Reading a nanobody interface on V-type ATP synthase subunit F

An isoleucine in a loop is the landmark of this site on subunit F of the V-type ATP synthase from a Thermoprotei archaeon. The starting nanobody closes on it with both CDR1 and CDR2. All structures and binding outcomes here are computational predictions, not measurements.

The target sequence: MLVDMLASLAGKFKNKLYSIMAGGILKVVFIGDKDTVTAFRLIGIEGIVVNSPSEMESRLSEVIRERKDVGLILLSDYYATDLMERINELRLKFAIPAITIVPSRRSRGEFKVDYKEVIKSALGLKV

The starting nanobody: QVQLQESGGGLVQAGGSLRLSCAASGSTSRIALMGWYRQAPGKEREFVATILSNGVIVYADSVKGRFTISRDNAKNTVYLQMNSLKPEDTAVYYCAVAKMRTFGLLDKDEYWGQGTQVTVSS

In silico complex, binder last:
């Protein structure tokens, strides 16, 4: 399910937005739980640790307002499911940055998530 | 669903200037980028310039310093000011728009104008 959503995003980014992101002009930022932030930081993705849905909303709004160098925000599903109405409001208001919800290391123990592949798919990069 | 109307092309002497305009109409919400591509006869379409909805601007190296892209958000119109024109700038110039869809519908819609001819004579 998440892989399917990321594959759809990768298709969108293969056009001009993909080349802008791949060229380093726009960055990816992850907002979520510490364990998942640690995973993203190991692959060179900026991470913002939050400990509650309200903190996630605050930091999400801050990044959108203050960071023009961010083209894609990734949100940990651990907190994001409590914010869906707000996330949808932001998606309607801002075409950039794109906002994508990704599985966290905390939310499910049923399958392994390859976060490097998640990012590559979200950016439209081929392996 | 997005209609693009280009204008401003024409014939100009080398060293001259021209200003292209592209107005977007129809379903213009969530436009993520607007920009310009060009195609000379027998060549592939190449990127010229784009402006993103967050204000970020990107130029092709071949036009940097000579061309300026700008956008009027209220009119959903993008402009390309072309200065110091050279014969190698001769091409059909296409306006392009890309939108982002909401709610996990991540398909990227792309829209193109029919093109406007720019001819730079020596």
């Amino acid at each position: 399910m998440l892989v399917d959503m990321l594959a759809s995003l990768a298709g969108k980014f293969k056009n001009k937005l993909y080349s802008i992101m791949a060229g380093g002009i726009l960055k990816v930022v992850f907002i979520g739980d510490k364990d998942t932030v640690t995973a993203f930081r190991l692959i060179g993705i900026e991470g913002i640790v939050v400990n509650s849905p309200s903190e996630m909303e605050s930091r999400l709004s801050e990044v959108i307002r203050e960071r023009k160098d961010v083209g894609l925000i990734l949100l940990s599903d651990y907190y994001a499911t409590d914010l869906m109405e707000r996330i949808n409001e932001l998606r309607l208001k801002f075409a950039i940055p794109a906002i994508t919800i990704v599985p966290s290391r905390r939310s499910r123990g049923e399958f392994k998530v390859d976060y490097k592949e998640v990012i590559k798919s979200a950016l439209g990069l081929k392996v | 669903q997005v209609q693009l109307q280009e204008s401003g092309g024409g014939l100009v002497q080398a060293g001259g200037s021209l200003r292209l305009s592209c107005a977007a109409s129809g379903s213009t919400s969530r436009i993520a980028l607007m920009g310009w591509y060009r195609q000379a006869p027998g060549k592939e379409r190449e990127f010229v310039a784009t402006i993103l909805s967050n204000g970020v601007i990107v130029y092709a190296d071949s036009v940097k310093g000579r061309f300026t892209i700008s956008r009027d958000n209220a009119k959903n119109t993008v402009y390309l000011q072309m200065n110091s024109l050279k014969p190698e700038d001769t091409a059909v110039y296409y306006c392009a728009v890309a939108k982002m869809r909401t709610f996990g519908l991540l398909d990227k819609d792309e829209y193109w104008g029919q093109g406007t001819q720019v001819t730079v004579s020596s």

Numbering runs sequentially along each chain and follows no antibody scheme. That isoleucine is the target's Ile96, touched by binder Ala32, Leu52 and Asn54. Binder Leu52 also reaches target Ile20 and Leu26, while binder Leu33 and framework Phe47 rest on the target helix bearing Lys16 and Leu17. Every mutation is made in the binder, and each mutant is built from and compared with the running best, initially the starting nanobody.

1. After Gly104→Arg, the predicted affinity for the target is much higher. The CDR3 glycine has no consistent contact, whereas the arginine lies against target Ala122 and Gly124, where a helix runs into the C-terminal tail. The binder also repositions, bringing its Val56 onto target Lys68, its Phe103 onto Arg91 and its Leu105 onto Leu17. No salt bridge appears, so the benefit may come from arginine's long aliphatic stem, from a less flexible loop, or from the new pose as a whole. Arg104 is carried forward.

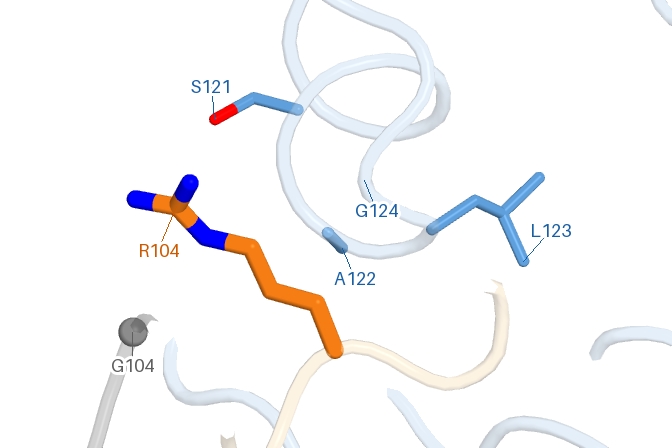
Gly104→Arg near target Ser121, Ala122, Leu123 and Gly124, with the old binder superposed on the new pose; the old side chain is gray, the new one orange and target residues blue. Throughout, dashed lines are the polar contacts of just the one model drawn; the discussion ignores those that don't recur across predictions.

2. With Leu106→Phe in place, the binder is expected to bind better. The CDR3 leucine already sits among target Leu17, Tyr18, Leu123 and Leu125 and forms a main-chain hydrogen bond with Leu123. Phenylalanine keeps all of that and reaches Met21 too, suggesting that this hydrophobic hollow has room for a ring. Next door, binder Leu105 leaves target Gly71 but gains its own main-chain bond to Leu123. Phe106 joins the running best.

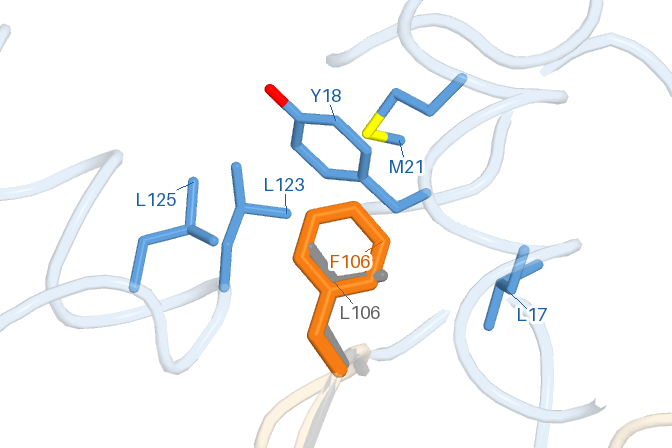
Leu106→Phe among target Leu17, Tyr18, Met21, Leu123 and Leu125.

3. With Val56→Met, the target is predicted to be engaged less well than by the running best. Valine in CDR2 rests on target Lys68, while the longer methionine touches Ile25, Leu26 and Asp69 instead, and binder Leu105 loses target Leu17. The contacts don't clearly explain the drop, but they show that touching more residues need not help. Val56 stays.

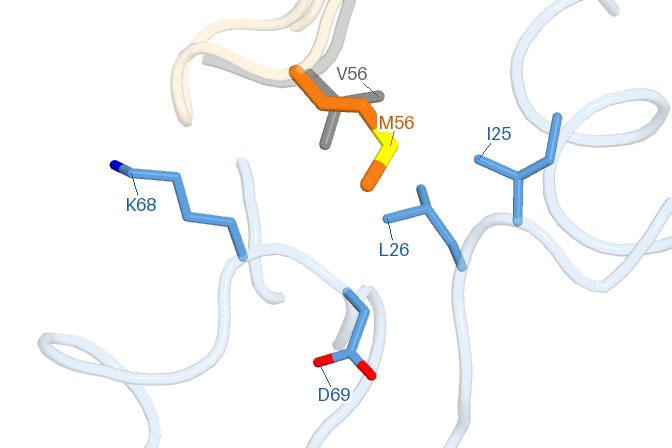
Val56→Met beside target Ile25, Leu26, Lys68 and Asp69.

4. Relative to the running best, Leu52→Gln is predicted to bind far worse. This CDR2 leucine nestles against target Leu26 and Ile96, and with glutamine the model cannot place the binder reliably. The two side chains are similar in size, so polarity is the likely trouble: an amide set between aliphatic groups gives up water and finds little to hydrogen bond with. Leu52 is retained.

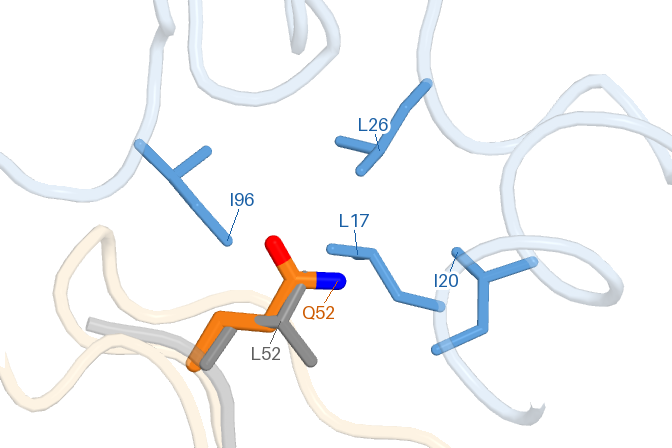
Leu52→Gln superposed on the earlier design's pose, with target Leu17, Ile20, Leu26 and Ile96.

5. The effect of Arg101→Met on modelled engagement is a large reduction. Neither side chain at this CDR3 position has a persistent target contact, so direct interactions don't account for it. Elsewhere, binder Asn54 loses its backbone hydrogen bond to target Lys68 and binder Leu105 its bond to Leu123, although binder Val58 gains target Ile25. Arginine may help through loop shape or overall charge, but that is conjecture. Arg101 remains.

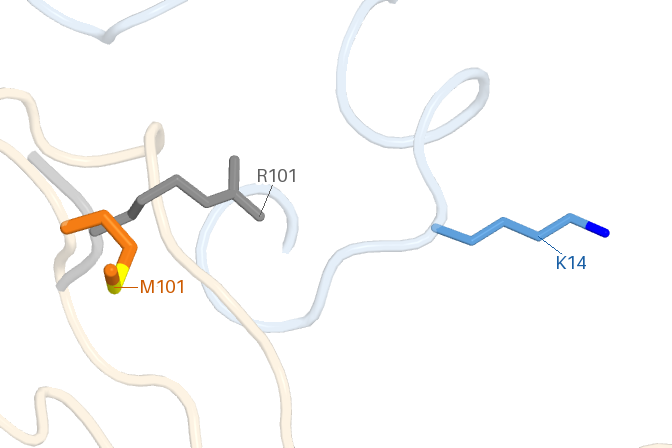
Arg101→Met, shown with target Lys14.

6. Predicted engagement by the mutant combining Leu52→Gln, Asn54→Val and Val56→Asp falls steeply. No dependable pose emerges. In the running best, binder Leu52 covers target Leu26 and Ile96, Asn54 hydrogen bonds with Lys68 and leans on Ile96, and Val56 touches Lys68. Valine at 54 cannot make a side-chain hydrogen bond, and aspartate at 56 brings charge close to target Asp69 as well as Lys68. Since Leu52→Gln is already very damaging alone, the other mutations can't be judged here. None is kept.

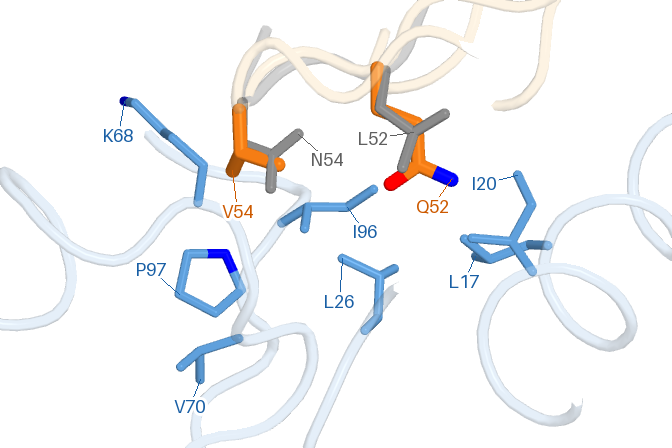
Asn54→Val and Leu52→Gln overlaid on the earlier pose, with target Leu17, Ile20, Leu26, Lys68, Val70, Ile96 and Pro97.

7. After Ala32→Ser, Leu33→Pro and Ala96→Val together, the computed affinity is much lower. Again the binder's placement is uncertain. In CDR1, Ala32 normally meets target Ile96 and Leu33 meets target Leu17, while the binder's own Ala96, at the base of CDR3, has no regular contact. Serine adds a hydroxyl against a nonpolar surface, and proline shortens the side chain and constrains the backbone. Either could hurt, as could crowding by valine, and this mutant doesn't separate them. The running best is unchanged.

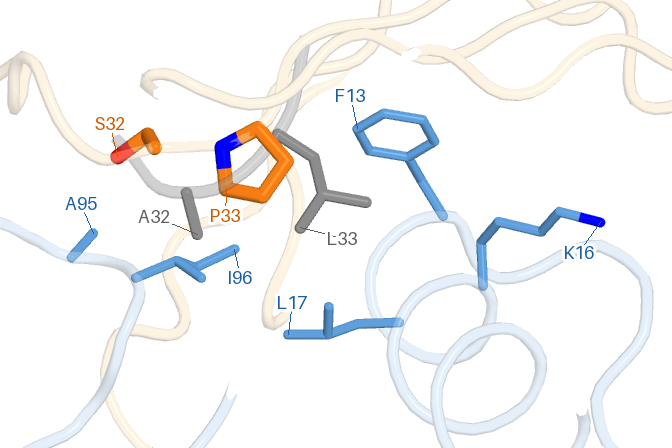
Leu33→Pro and Ala32→Ser overlaid on the earlier pose, near target Phe13, Lys16, Leu17, Ala95 and Ile96.

8. With Leu33→Phe, Ser53→Arg and Val56→Leu in place, the binder is expected to bind far worse. The model settles on no trustworthy arrangement. Beforehand, binder Leu33 touches target Leu17, Ser53 hydrogen bonds to the backbone of target Ile96, and Val56 touches target Lys68. All the replacements are bulkier, and arginine is unlikely to reproduce serine's short-range bond. Crowding is a reasonable guess, though no single mutation can be blamed. All are discarded.

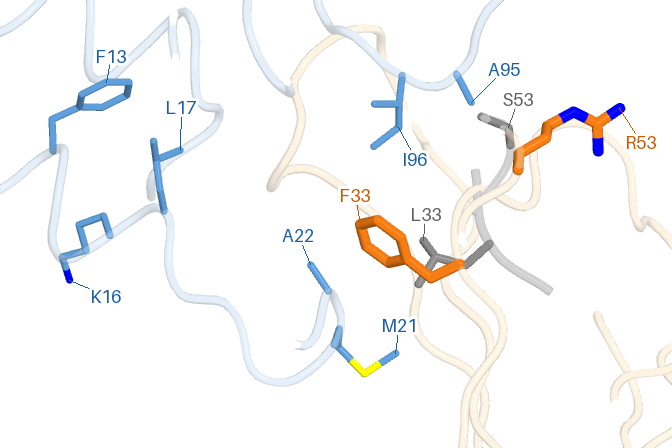
Leu33→Phe and Ser53→Arg, with target Phe13, Lys16, Leu17, Met21, Ala22, Ala95 and Ile96.

9. With Val56→Arg, Ala96→Gln and Lys108→Val, the target is predicted to be engaged better than by the running best. Arginine keeps valine's contact with target Lys68 and extends to Ile25, presumably using its hydrocarbon stem. Binder Gln96 just grazes target Lys16. In CDR3, Lys108 only brushes target Leu17, whereas valine settles against Asn15 and removes a positive charge from the neighbourhood of target Lys16.

Binder Leu33 also gains target Lys16 and Val58 gains Ile25, while binder Leu105 trades Leu17 and its main-chain bond with Leu123 for contact with Gly71. The credit can't be divided among the mutations, and all three enter the running best.

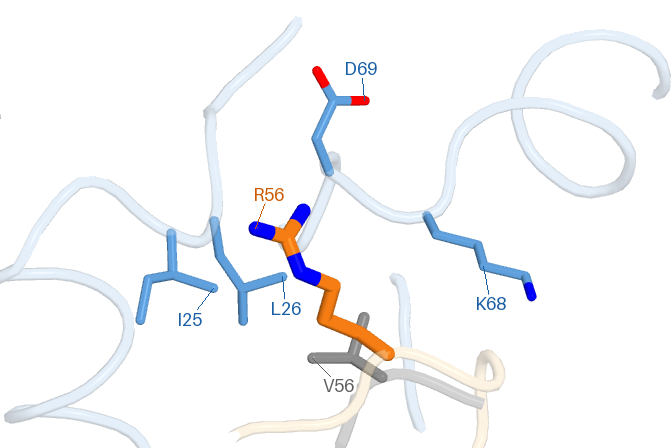
Val56→Arg beside target Ile25, Leu26, Lys68 and Asp69.

10. Relative to the running best, Leu105→His is predicted to bind far worse. This CDR3 leucine fits among target Met21, Gly71, Ala98 and Leu123, with a main-chain bond to Ala122. Histidine merely skims Ser121 and Ala122. Binder Arg104 comes away from target Ala122 and Gly124, and binder Ser53 loses its bond to target Ile96. New hydrogen bonds from binder Arg56 to target Ile25 and from Arg104 to target Thr100 don't compensate. A flat, polar ring seems ill suited to this nonpolar recess, and Leu105 stays.

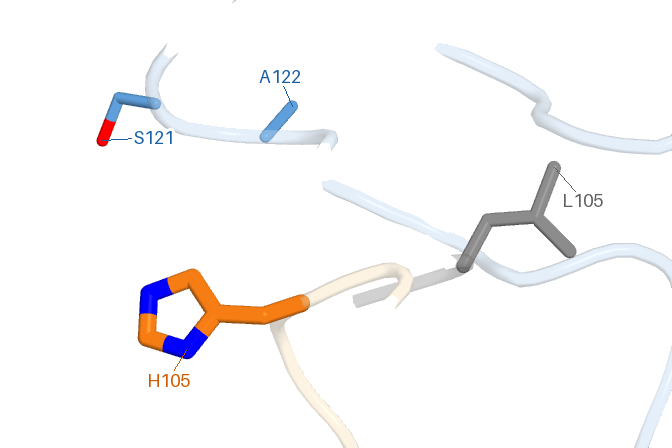
Leu105→His near target Ser121 and Ala122, with the old binder superposed on the new pose.

11. The effect of Leu52→Phe on computed engagement is a sharp decline. Leucine now spans target Ile20, Leu26 and Ile96, and phenylalanine keeps the first two but exchanges Ile96 for Leu17. In CDR3, binder Leu105 loses target Gly71 and Phe106 loses a backbone hydrogen bond to target Asn15. Read alongside the glutamine result, this suggests that position 52 needs the right shape as well as hydrophobicity. Leucine is kept.

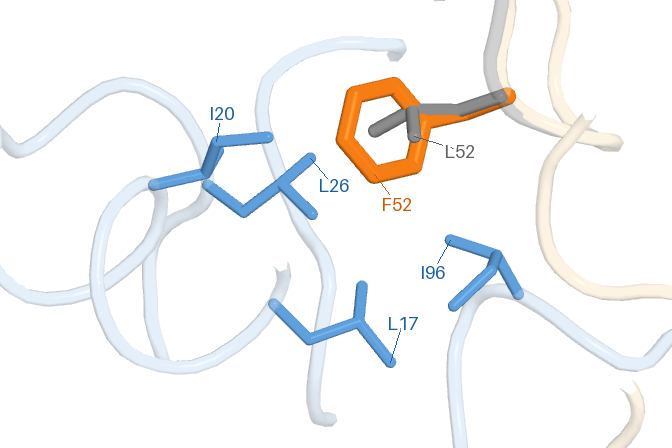
Leu52→Phe among target Leu17, Ile20, Leu26 and Ile96.

12. Modelled engagement by the Arg104→Gly mutant weakens. This reversion replaces firm contact with target Ala122 and Gly124 by a glancing touch along Ala122, Leu123 and Gly124. Binder Leu105 regains its main-chain bond with target Leu123 but loses Met21. Arginine is thus favored over glycine in two backgrounds, although glycine can't tell us whether charge, length or backbone stiffness matters most. Arg104 remains.

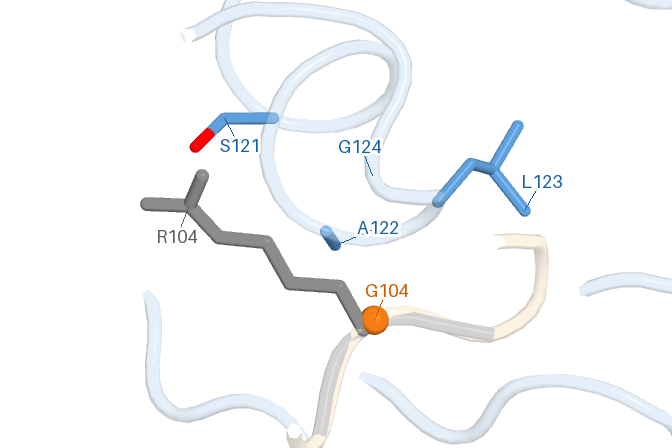
Arg104→Gly alongside target Ser121, Ala122, Leu123 and Gly124.

13. After Arg56→Ile, the predicted affinity is about the same. Isoleucine holds on to target Ile25 and gives up Lys68. Binder Leu52 picks up target Leu17, while binder Ser53 loses its bond to target Ile96 and Val58 loses Ile25. Neither positive charge nor the Lys68 contact looks essential at position 56, so losing that contact is a poor explanation for the methionine result. With no clear gain, the running best keeps Arg56.

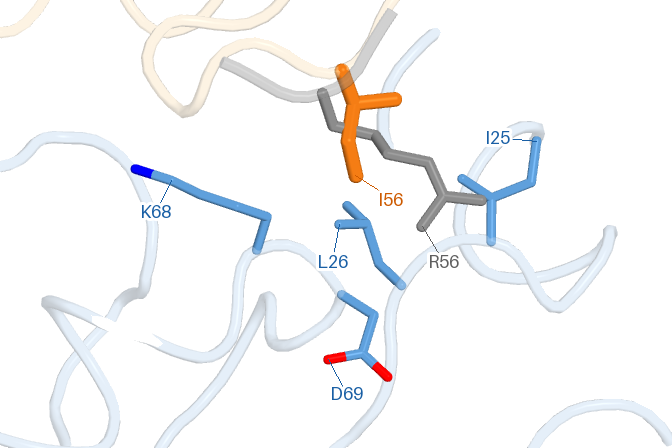
Arg56→Ile beside target Ile25, Leu26, Lys68 and Asp69.

14. With Leu33→Glu in place, the binder is expected to bind worse. Both side chains touch target Lys16 and Leu17, but glutamate forms no salt bridge with the lysine. It probably pays for holding a carboxylate near Leu17 and gets little back. Binder Leu105 gains target Ile96, while binder Arg56, Val58 and Phe103 lose target Lys68, Ile25 and Leu92 respectively. Leu33 is retained.

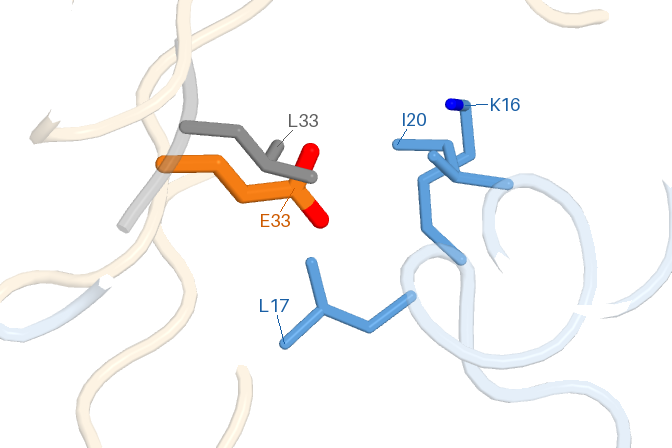
Leu33→Glu against target Lys16, Leu17 and Ile20.

15. With Ser53→Thr, Leu105→Val and Val108→Leu, the target is predicted to be engaged less well than by the running best. Threonine leans on target Ala95 and Ile96 but lacks serine's hydrogen bond. Valine at 105 keeps target Leu123, bonds through its main chain to both Ala122 and Leu123, and exchanges Met21, Gly71 and Ala98 for Leu17 and Leu72. Leucine at 108 adds target Leu17 to the existing Asn15 contact. Each swap looks conservative, and the shorter reach at 105 is only one possible cause of the loss. None is carried forward.

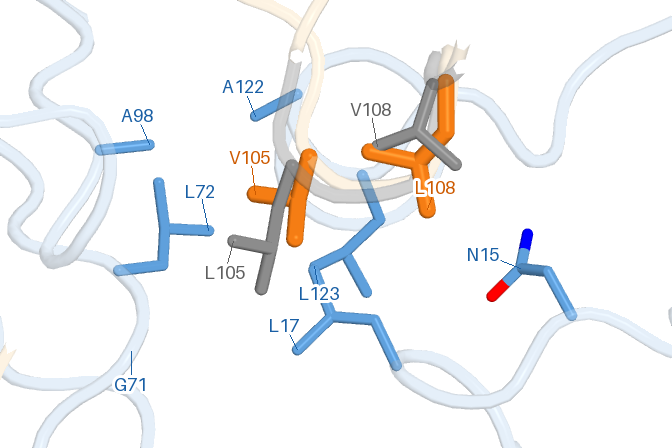
Leu105→Val and Val108→Leu, with target Asn15, Leu17, Gly71, Leu72, Ala98, Ala122 and Leu123.

16. Relative to the running best, Ile31→Leu is predicted to bind about equally well. Both isomers only graze target Ala95 from CDR1, and nothing changes elsewhere. Branching apparently matters little at this edge of the interface. Ile31 stays.

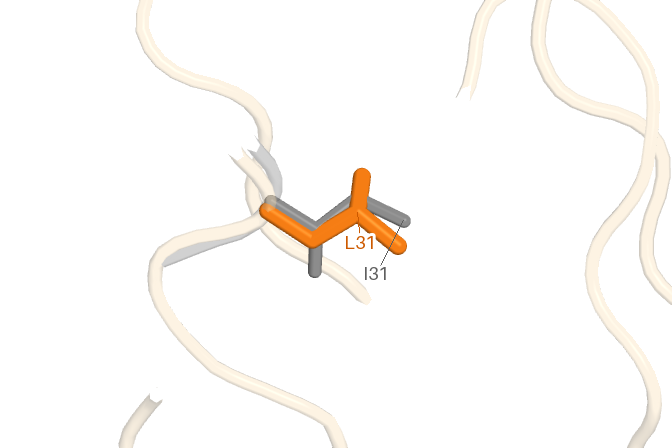
Ile31→Leu, with no target residue near enough to be drawn.

17. The effect of Phe106→Glu on modelled engagement is a severe reduction. The ring is surrounded by target Leu6, Leu17, Tyr18, Met21, Leu123 and Leu125, and its backbone bonds to Asn15 and Leu123. Glutamate lies by Phe13 and Gly124 instead, with a backbone bond to Tyr18. Binder Arg104 loses target Ala122 and Gly124, and Arg56 loses Lys68, despite new contacts from binder Arg30 to target Ala95 and from Leu105 to Tyr18 and Leu72. The hollow that accepts leucine and prefers phenylalanine seems to exclude a charge. Phe106 is kept.

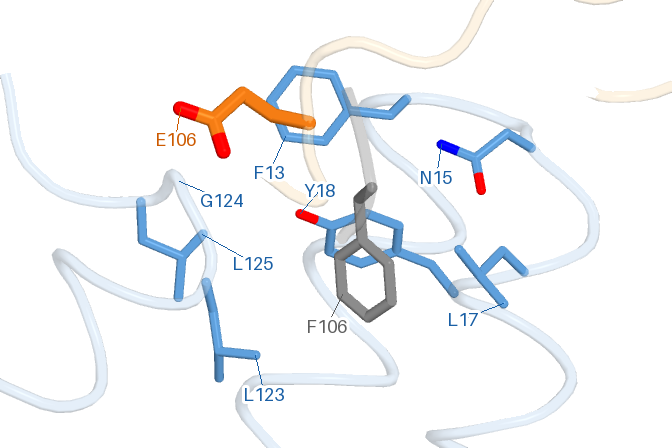
Phe106→Glu, with target Phe13, Asn15, Leu17, Tyr18, Leu123, Gly124 and Leu125.

18. Predicted engagement by the mutant carrying Arg30→Val, Leu105→Val and Phe106→Glu drops heavily. In CDR1, Arg30 only skims target Arg91, Leu92 and Ala95, and valine sits more firmly on Ala95. The pose changes, however: binder Val105 leaves the recess for target Leu9 and Phe13, and Glu106 scarcely reaches Gly124. Binder Met100 and Phe103 move from target Ala95, Arg91 and Leu92 onto Leu17. Phe106→Glu alone could account for a loss this large, so the valines can't be assessed. None is adopted.

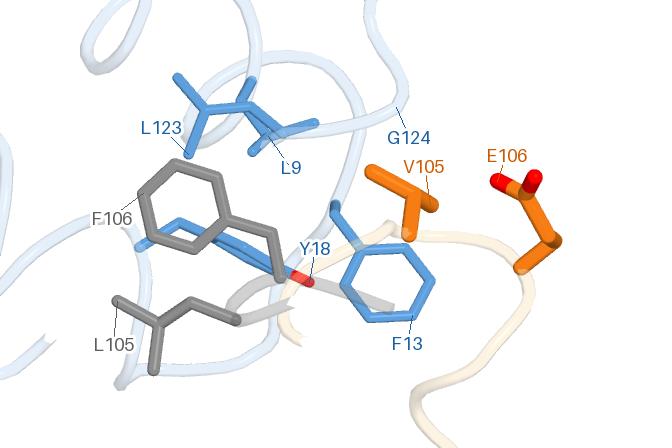
Leu105→Val and Phe106→Glu near target Leu9, Phe13, Tyr18, Leu123 and Gly124, with the old binder superposed on the new pose.

The best design overall is mutant 9, which differs from the start by Val56→Arg, Ala96→Gln, Gly104→Arg, Leu106→Phe and Lys108→Val. It is predicted to bind far better than the starting nanobody, with a confidently modelled interface.

Its sequence: QVQLQESGGGLVQAGGSLRLSCAASGSTSRIALMGWYRQAPGKEREFVATILSNGRIVYADSVKGRFTISRDNAKNTVYLQMNSLKPEDTAVYYCQVAKMRTFRLFDVDEYWGQGTQVTVSS

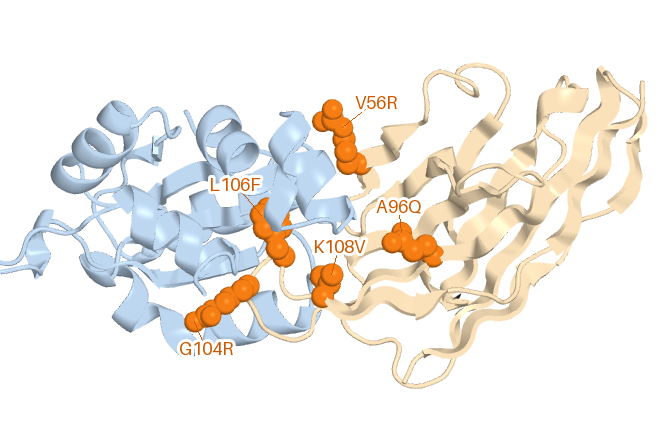
The whole final complex, with the target pale blue, the binder pale orange and the side chains that differ from the start as orange spheres.

For this target, the predictions favor a largely hydrophobic grip secured by backbone hydrogen bonds. In CDR3, they favor phenylalanine at 106 for the hollow around target Leu17, Tyr18, Met21 and Leu123, leucine at 105 for the recess by Gly71 and Ala98, and arginine over glycine at 104 against Ala122 and Gly124. Binder Arg101 is worth preserving, even though its contacts don't show why.

In CDR1 and CDR2, they favor leucine at 33 on target Lys16 and Leu17, and leucine at 52 between Ile20, Leu26 and Ile96. Binder Ser53 and Asn54 bond to the backbone of target Ile96 and Lys68 respectively, though neither is tested alone. Position 56 takes arginine or isoleucine about equally, and position 31 either isoleucine or leucine. The predictions argue against glutamate at 33 or 106, histidine at 105, methionine at 56 or 101, and either an amide or an aromatic ring at 52.